Nanobody variants against an HTH rpiR-type domain-containing protein

The target is an HTH rpiR-type domain-containing protein from Actinomycetes.

Target sequence: MNVLLGADMSHVPAAEVAEKAQTHESTVIRLAKKLGYRGYPELRSDLRRDEGGAPSSSAPPMRSESGHHLDEFIRDEVAAMNSLSRFVSQEDLDAAARTLNTTRTVYLLSSNDERPTMELLARRLRRLGLTVVSLRPSPKDLAERFVSFDHTSTLIGFALREAPKQLSTLMGEATRRGGKTILISDVPGYKFRPSPDHLLAARRGDDSEYRTQLIPIALCYALQLAVFHLDADRYQATRDSIDDLTRMLGGTGEIPLRP

Starting nanobody, numbered sequentially along the chain: QVQLQESGGGLVQAGGSLRLSCAASGHTDSIYAMGWFRQAPGKEREFVGAIRIRSGVTSYADSVKDRFTISRDNAKNTVYLEMNNLKPEDTAVYYCAANEQAQAFMNEPEDYDYWGQGTQVTVSS

Computed backbone of the complex, before any changes:
């Protein structure tokens, strides 16, 4: 991968890249597929778009004229969803879920752009009876909320294209305090430091286009489902207790919608 | 900064079993995953399986997944490859590998930073 990123290789066939990286052409093709591309031509095309001087900063452009139409939007998002299991296995989800199943307090951290997805996960975990602390990126507020993190705690960080500045530091501190770490990301080939106890990383589509939170949200739901099914009787009992408390406190105050 | 030493290789008859060990030393606290690769004469190194050290999650190449098991001794920074129902095509030099930085993919040699020197496994018909 470093050869592809460190040089102007956007016009180069896979065989020539393999020669410069001192490896086989089949390895270059496999690397492209591992990174979520259909093959090397698509990876090369993506690299060429970055070379073309288009803005590649933190705010990718809105979708092209054809890509913004509902049908094309659906096709692109469905393709990304169909690829999700290539990146995150059920075994990976179950291992993270086992960690959460023995966790007393879950701490969540994201950038501002990913906060809605983070808060969705927070709500899903709270509905299972877990204690969840949503961290904010302000250093003082972050410190005040994190100070109680200990060996019974788990930190879940969101690293979607970019990561909160403090995430690496907090992951190290979480481990130093004896707790566990989970990292949710959309850059599966990126080498994260420090290493989390669990990495859930899946590509969410073409980097050259505006990308949605649908893949990260699907990971959050998949993780919540994995937690529930490790001990369904326990979590169902918790949900029933929440229902009972809700009735004691005056009900939901919501109007059911007709079927 | 991480040294890996394989042991446990040898000669075994087809259908037999063998257990390989890979002991890690040095800065072992930084290890994210350890993997096993094998290389038969004239062939490229081939992924066998891997274990993510902290989570315990294992993965295997399709050719071995029902016959081989990877496990870890939490106290010793040692991983094991239990090889059952061995076949002549399993004959190879087996290499242990480790990486320090988390990433989603563990099945290519380029995914690993450190390598052992290898141990020979020979399966006779």
């Amino acid at each position: 991968m470093n050869v592809l990123l460190g040089a102007d290789m956007s016009h180069v066939p896979a065989a020539e890249v393999a020669e410069k990286a001192q490896t086989h052409e089949s390895t270059v093709i496999r690397l492209a597929k591992k990174l979520g591309y259909r093959g090397y031509p698509e990876l090369r095309s993506d690299l060429r778009r970055d070379e073309g001087g288009a803005p590649s900063s933190s705010a990718p452009p809105m979708r092209s004229e054809s890509g913004h139409h509902l049908d094309e939007f659906i096709r692109d998002e469905v393709a990304a969803m169909n690829s999700l299991s290539r990146f995150v296995s059920q075994e990976d989800l179950d291992a993270a879920a086992r960690t959460l199943n023995t966790t007393r307090t879950v701490y969540l951290l994201s950038s501002n752009d990913e906060r809605p997805t983070m808060e969705l996960l927070a709500r899903r975990l709270r509905r299972l009876g877990l204690t969840v602390v949503s961290l904010r990126p302000s250093p003082k507020d972050l410190a005040e909320r994190f100070v109680s993190f200990d060996h019974t705690s788990t930190l879940i960080g969101f690293a979607l294209r970019e990561a909160p500045k403090q995430l690496s530091t907090l992951m190290g501190e979480a481990t130093r305090r004896g707790g566990k770490t989970i990292l949710i990301s959309d850059v599966p080939g990126y080498k994260f430091r420090p290493s989390p106890d669990h990495l859930l990383a899946a590509r969410r589509g073409d980097d050259s286009e505006y990308r949605t939170q649908l893949i990260p949200i699907a990971l959050c739901y998949a993780l919540q489902l994995a937690v529930f099914h490790l001990d369904a009787d326990r979590y169902q009992a918790t949900r029933d207790s929440i229902d009972d408390l809700t009735r004691m406190l005056g009900g939901t105050g919501e109007i059911p919608l007709r079927p | 900064q991480v040294q890996l030493q394989e042991s446990g290789g040898g000669l075994v008859q087809a259908g037999g079993s063998l257990r390989l060990s890979c002991a890690a030393s040095g800065h072992t606290d930084s290890i994210y995953a350890m993997g096993w690769f094998r290389q038969a004469p004239g062939k490229e190194r081939e992924f066998v399986g891997a274990i993510r050290i902290r989570s315990g999650v294992t993965s295997y190449a399709d050719s071995v997944k029902d016959r081989f098991t990877i496990s870890r001794d939490n106290a010793k920074n040692t991983v094991y490859l239990e090889m059952n129902n061995l076949k002549p095509e399993d004959t190879a030099v087996y290499y242990c590998a480790a990486n320090e930085q988390a990433q989603a993919f563990m099945n290519e040699p380029e995914d690993y930073d450190y390598w052992g020197q290898g141990t020979q496994v020979t399966v006779s018909s």

All structures and binding effects described here come from computation, not measurement.

Variant 1. Q103→R changes a CDR3 residue of the nanobody that rests against target K191. Bottom line on Q103→R: predicted binding is far poorer than for the parent, the best design so far. No reliable complex emerges. A positive charge beside K191 may be unfavorable in this sequence context, but there are no contacts to confirm it. The starting design remains the parent.

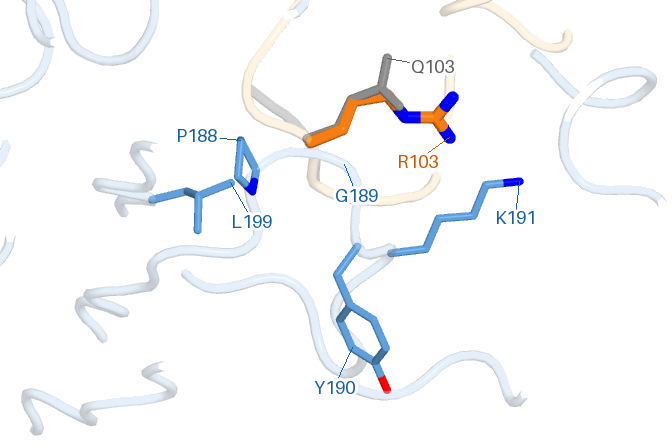
Q103→R near target P188, G189, Y190 and K191, with the old side chain gray, the new one orange and target residues blue. These views use one predicted model apiece and draw its polar contacts as dashes; the text goes by what most predictions agree on, which may be fewer bonds.

Variant 2. Y32→I replaces a CDR1 tyrosine that lies against target loop residue S195. The variant will presumably bind much more weakly than the parent and is set aside. Its placement on the target is uncertain. The shorter, branched isoleucine may fail to reproduce the flat surface that the ring offers this loop.

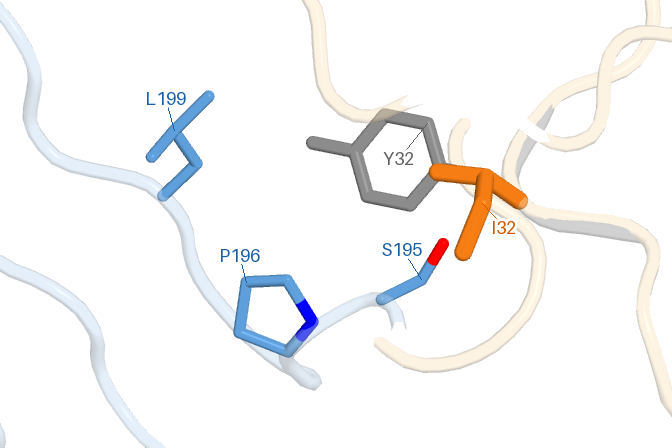
Y32→I, laid onto the parent's pose, with target S195, P196 and L199.

Variant 3. N107→I alters a CDR3 residue that only grazes target K34. As a result, predicted affinity is neither appreciably gained nor lost, and the parent stays. I107 makes no lasting contact. Nanobody E108 and D111 lose their salt bridges to target R30 and K34, while nanobody F105 trades target K34 for Y37 and R38, and the backbone of nanobody T58 gains a hydrogen bond to target E91. These changes may offset one another.

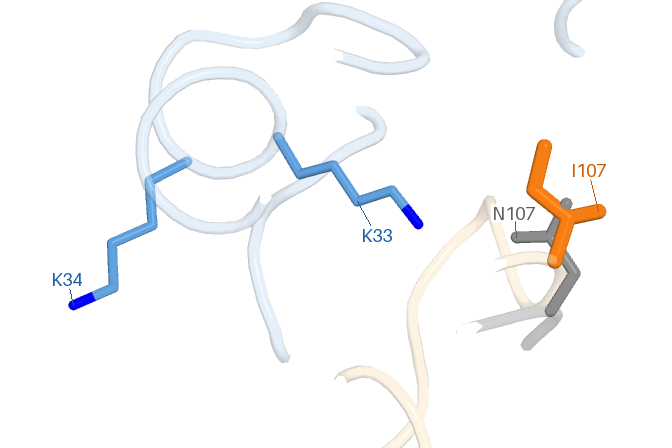
N107→I near target K33 and K34.

Variant 4. R52→K/Q101→Y/Q103→R spans CDR2 and CDR3. In the parent, R52 forms a salt bridge with target D92, Q101 lies against target K191 and R193, and Q103 meets K191. The sequence containing these mutations is predicted to bind more tightly and becomes the parent. K52 preserves the salt bridge, and Y101 keeps both neighbors while adding a hydrogen bond to R193. R103 still touches K191, despite bringing like charge close to target K34 and K191. An aromatic ring suits the long stems of basic side chains, but no mutation can be credited individually. Q103→R, so damaging alone, evidently depends on its context.

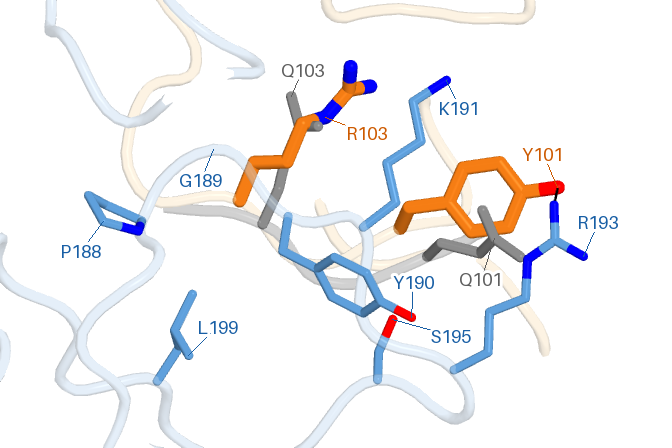
Q101→Y and Q103→R beside target P188 to K191, R193 and S195.

Variant 5. A102→K changes a CDR3 alanine that nestles against target S195 and P196, with a backbone hydrogen bond to S195. Its predicted affinity, set against the parent, comes out far behind, and the mutation is dropped. The variant has no dependable binding mode. A long, charged side chain is plausibly hard to accommodate in this close-fitting site near target L199.

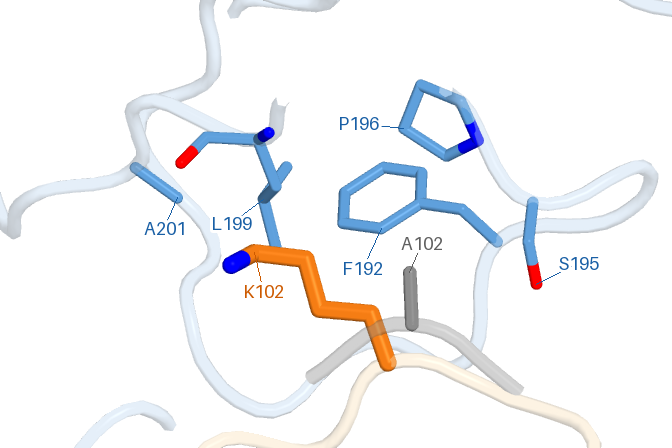
A102→K, laid onto the parent's pose, with target F192, S195, P196, L199 and A201.

Variant 6. Y101→E removes the CDR3 ring that contacts target K191 and R193 and hydrogen-bonds to the latter. Bottom line on Y101→E: predicted binding is essentially unaffected, so tyrosine stays. E101 lies against the same residues and forms a salt bridge with R193, while nanobody F105 picks up target Y37. Charge pairing seems to compensate for the lost ring.

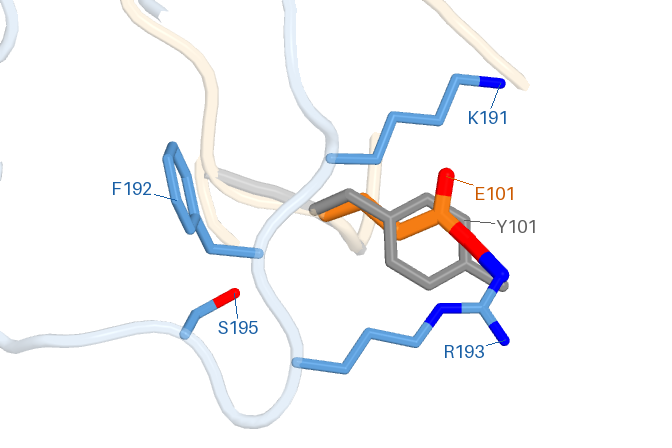
Y101→E with target K191, F192, R193 and S195.

Variant 7. D111→N neutralizes a CDR3 residue with no persistent target contact in the current parent. The variant will presumably bind on par with the parent and is not carried forward. N111 likewise stays unengaged, although nanobody F105 gains contact with target P188. The charge here appears dispensable.

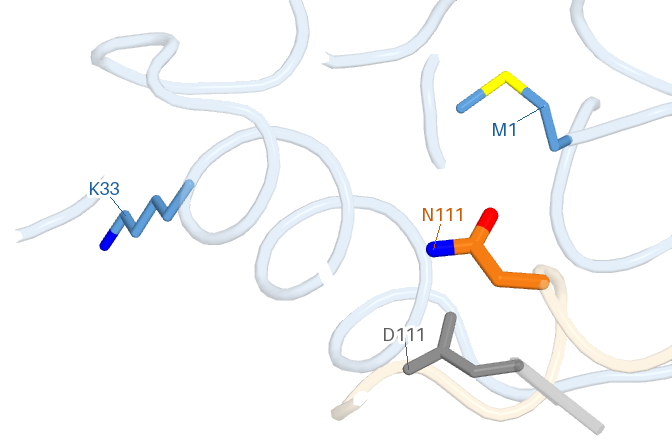
D111→N with target M1 and K33.

Variant 8. A102→Y puts a large ring in place of the alanine that sits against target S195 and P196. As a result, computed affinity is about unchanged, and alanine is retained. The nanobody adopts a different pose, in which Y102 hydrogen-bonds to the backbone of target F87 and lies against target P188, L199 and A201. The ring seems to find a compensating hydrophobic surface, so this result does not show that the original pose has room for it.

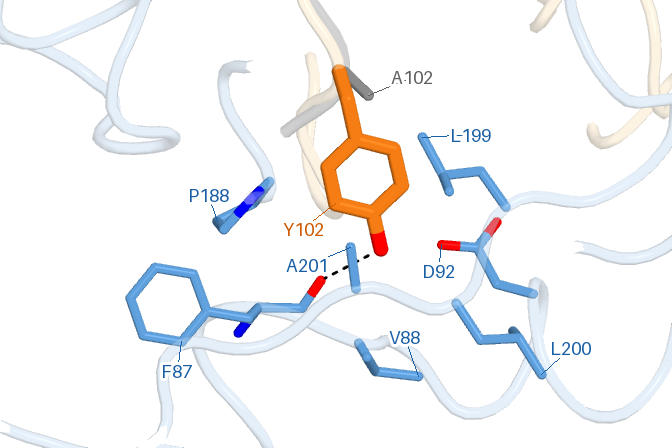
A102→Y, with the parent laid onto the new pose, among target F87, D92, P188, L199 and A201.

Variant 9. S55→N/E100→I/E108→S changes one CDR2 and two CDR3 residues. S55 brushes target A95, D197 and H198, the backbone of E100 hydrogen-bonds to target S195, and E108 has no stable partner. The sequence containing these mutations is predicted to bind far more loosely and is discarded. The pose shifts: N55 hydrogen-bonds to target H198 and the D197 backbone, the I100 backbone bonds to target R193, and S108 remains free. Nanobody R54 loses its packing against D197, and Y101 its hydrogen bond to R193. These losses, or the removal of an acid near R193, may outweigh the new bonds, but the mutations cannot be separated.

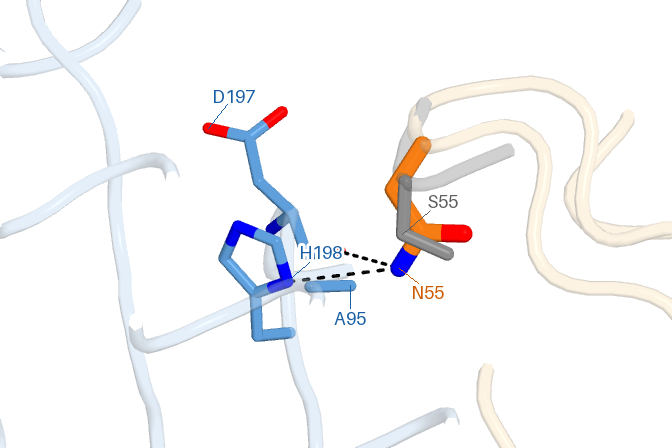
S55→N with target A95, D197 and H198.

Variant 10. N99→S shortens a residue near the start of CDR3 that has no sustained contact with the target. Its predicted affinity, set against the parent, comes out ahead, and this variant becomes the parent. S99 makes no steady contact either, so the interface does not explain the gain. An effect on the shape of CDR3 is possible.

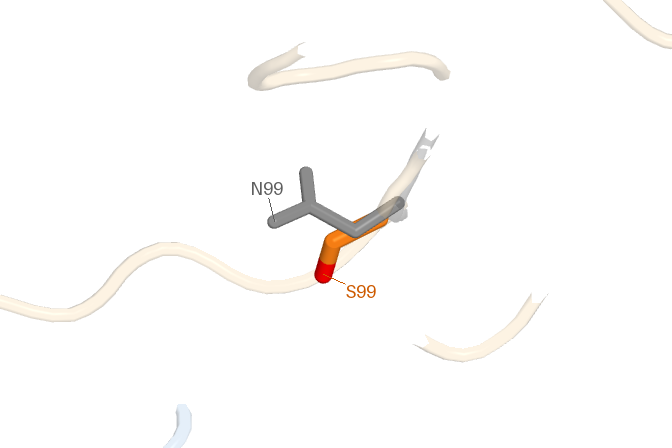
N99→S, with no target residue close enough to be drawn.

Variant 11. A104→F enlarges a CDR3 residue that sits against target P188 and shares a backbone-to-backbone hydrogen bond with it. Bottom line on A104→F: much poorer predicted binding, so alanine stays. F104 reaches target F87, V187, P188 and A201 to R203, and nanobody E108 meets target R30, but the bond to P188 disappears. Nanobody A102 also loses its backbone bond to target F192 and its contact with S195, and nanobody Y101 leaves target R193. The ring probably pries CDR3 away from the target loop, at a cost that extra hydrophobic contact cannot repay.

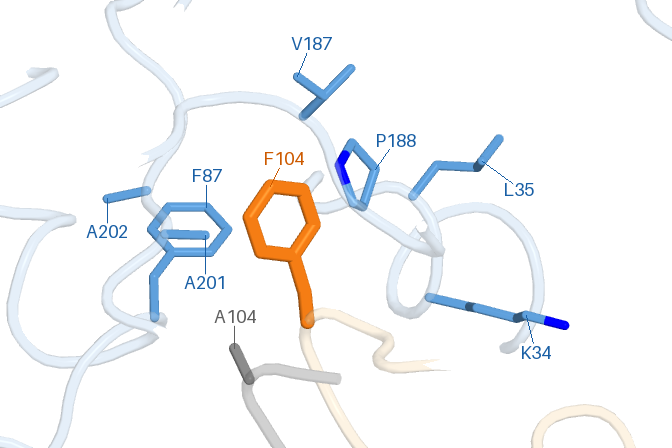
A104→F among target K34, L35, F87, V187, P188, A201 and A202.

Variant 12. Y101→T/A102→S/F105→D alters the middle of CDR3. Y101 engages target K191 and R193, A102 pairs with the target F192 backbone and touches S195 and P196, and F105 lies against target R38, R86 and F87. The variant will presumably bind far more weakly than the parent and is not kept. The pose shifts, and all three new residues only skim the target. Nanobody A104 loses its bond to target P188, and CDR2 loses contacts with target S195 and D92. New interactions, including a salt bridge from nanobody E100 to target K191, do not compensate. Removing both aromatic rings is a plausible cause, though no single mutation is isolated.

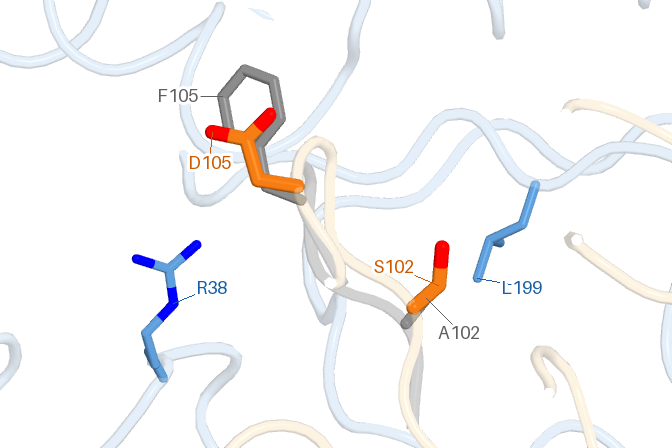
A102→S and F105→D, with the parent laid onto the new pose, near target R38 and L199.

Variant 13. V57→L lengthens a CDR2 side chain that rests on target helix residues E91 and D92. As a result, much predicted affinity is lost, and valine is retained. L57 keeps both contacts and adds target A95, so the contacts do not explain the drop. The compact valine may simply fit the helix better.

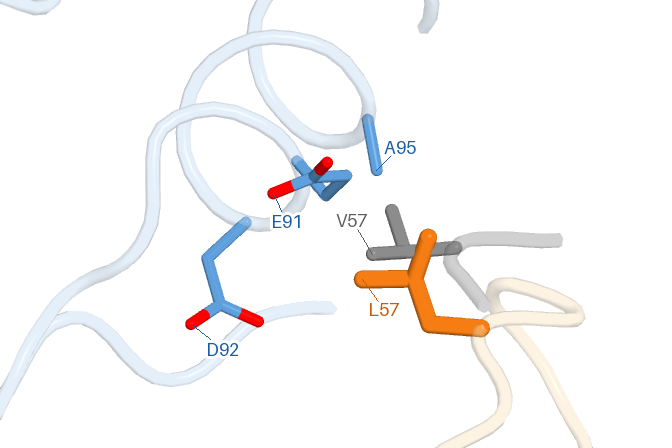
V57→L against target E91, D92 and A95.

Variant 14. E100→D shortens a CDR3 acid that, in the current parent, forms a salt bridge with target R193. The sequence containing E100→D is predicted to bind far more tightly and is adopted. D100 makes the same salt bridge. The shorter, less flexible side chain may hold it in a better geometry, although the contacts alone do not account for so large a gain.

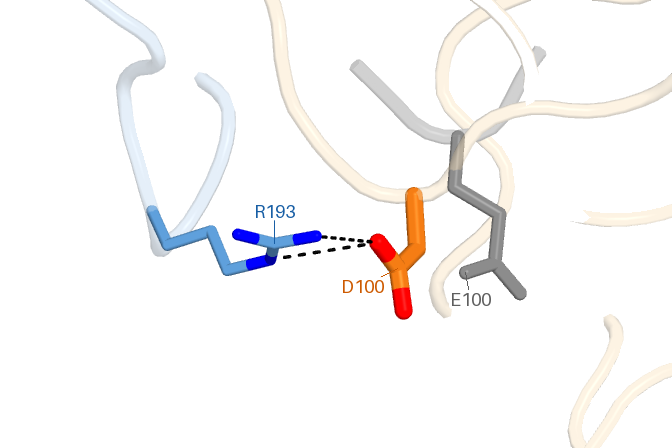
E100→D with target R193.

The best design is variant 14, which carries R52→K/N99→S/E100→D/Q101→Y/Q103→R. Its interface is modelled with confidence, and its predicted binding is far better than that of the starting nanobody.

Final sequence: QVQLQESGGGLVQAGGSLRLSCAASGHTDSIYAMGWFRQAPGKEREFVGAIKIRSGVTSYADSVKDRFTISRDNAKNTVYLEMNNLKPEDTAVYYCAASDYARAFMNEPEDYDYWGQGTQVTVSS

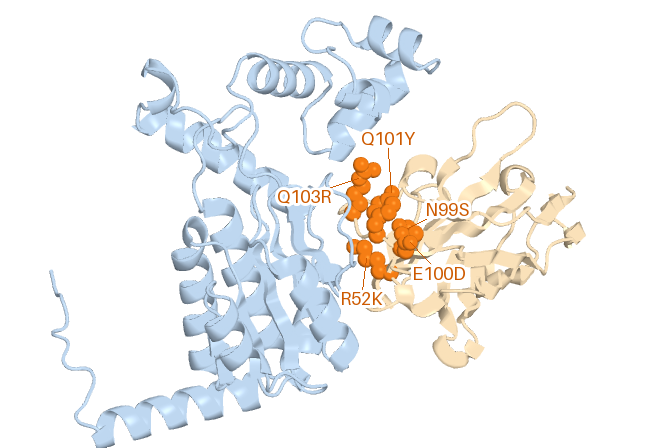
The final complex, with the target pale blue, the nanobody pale orange and side chains that differ from the start as orange spheres.

The predictions favor a CDR3 that lies closely along the target loop from P188 to P196. Alanines at nanobody positions 102 and 104 allow backbone pairing with target F192 and P188. Target R193 is met by nanobody acids D100, preferred over glutamate, and D113, while tyrosine or glutamate at position 101 covers target K191 and R193. Serine is favored over asparagine at position 99. R103 hydrogen-bonds to the target G189 backbone, but is supported only in the company of K52 and Y101.

Around this core, the models favor keeping aromatic Y32 against target S195, and F105 against target K34, R86 and F87. In CDR2, basic residues at positions 52 and 54 pair with target D92 and D197, and compact V57 rests on the target helix. Positions 107 and 111 appear tolerant of the substitutions tried. The predictions argue against lysine at 102, a bulky ring at 104, leucine at 57, isoleucine at 32, and small polar residues introduced together at 101, 102 and 105, especially where new contacts come at the expense of backbone pairing.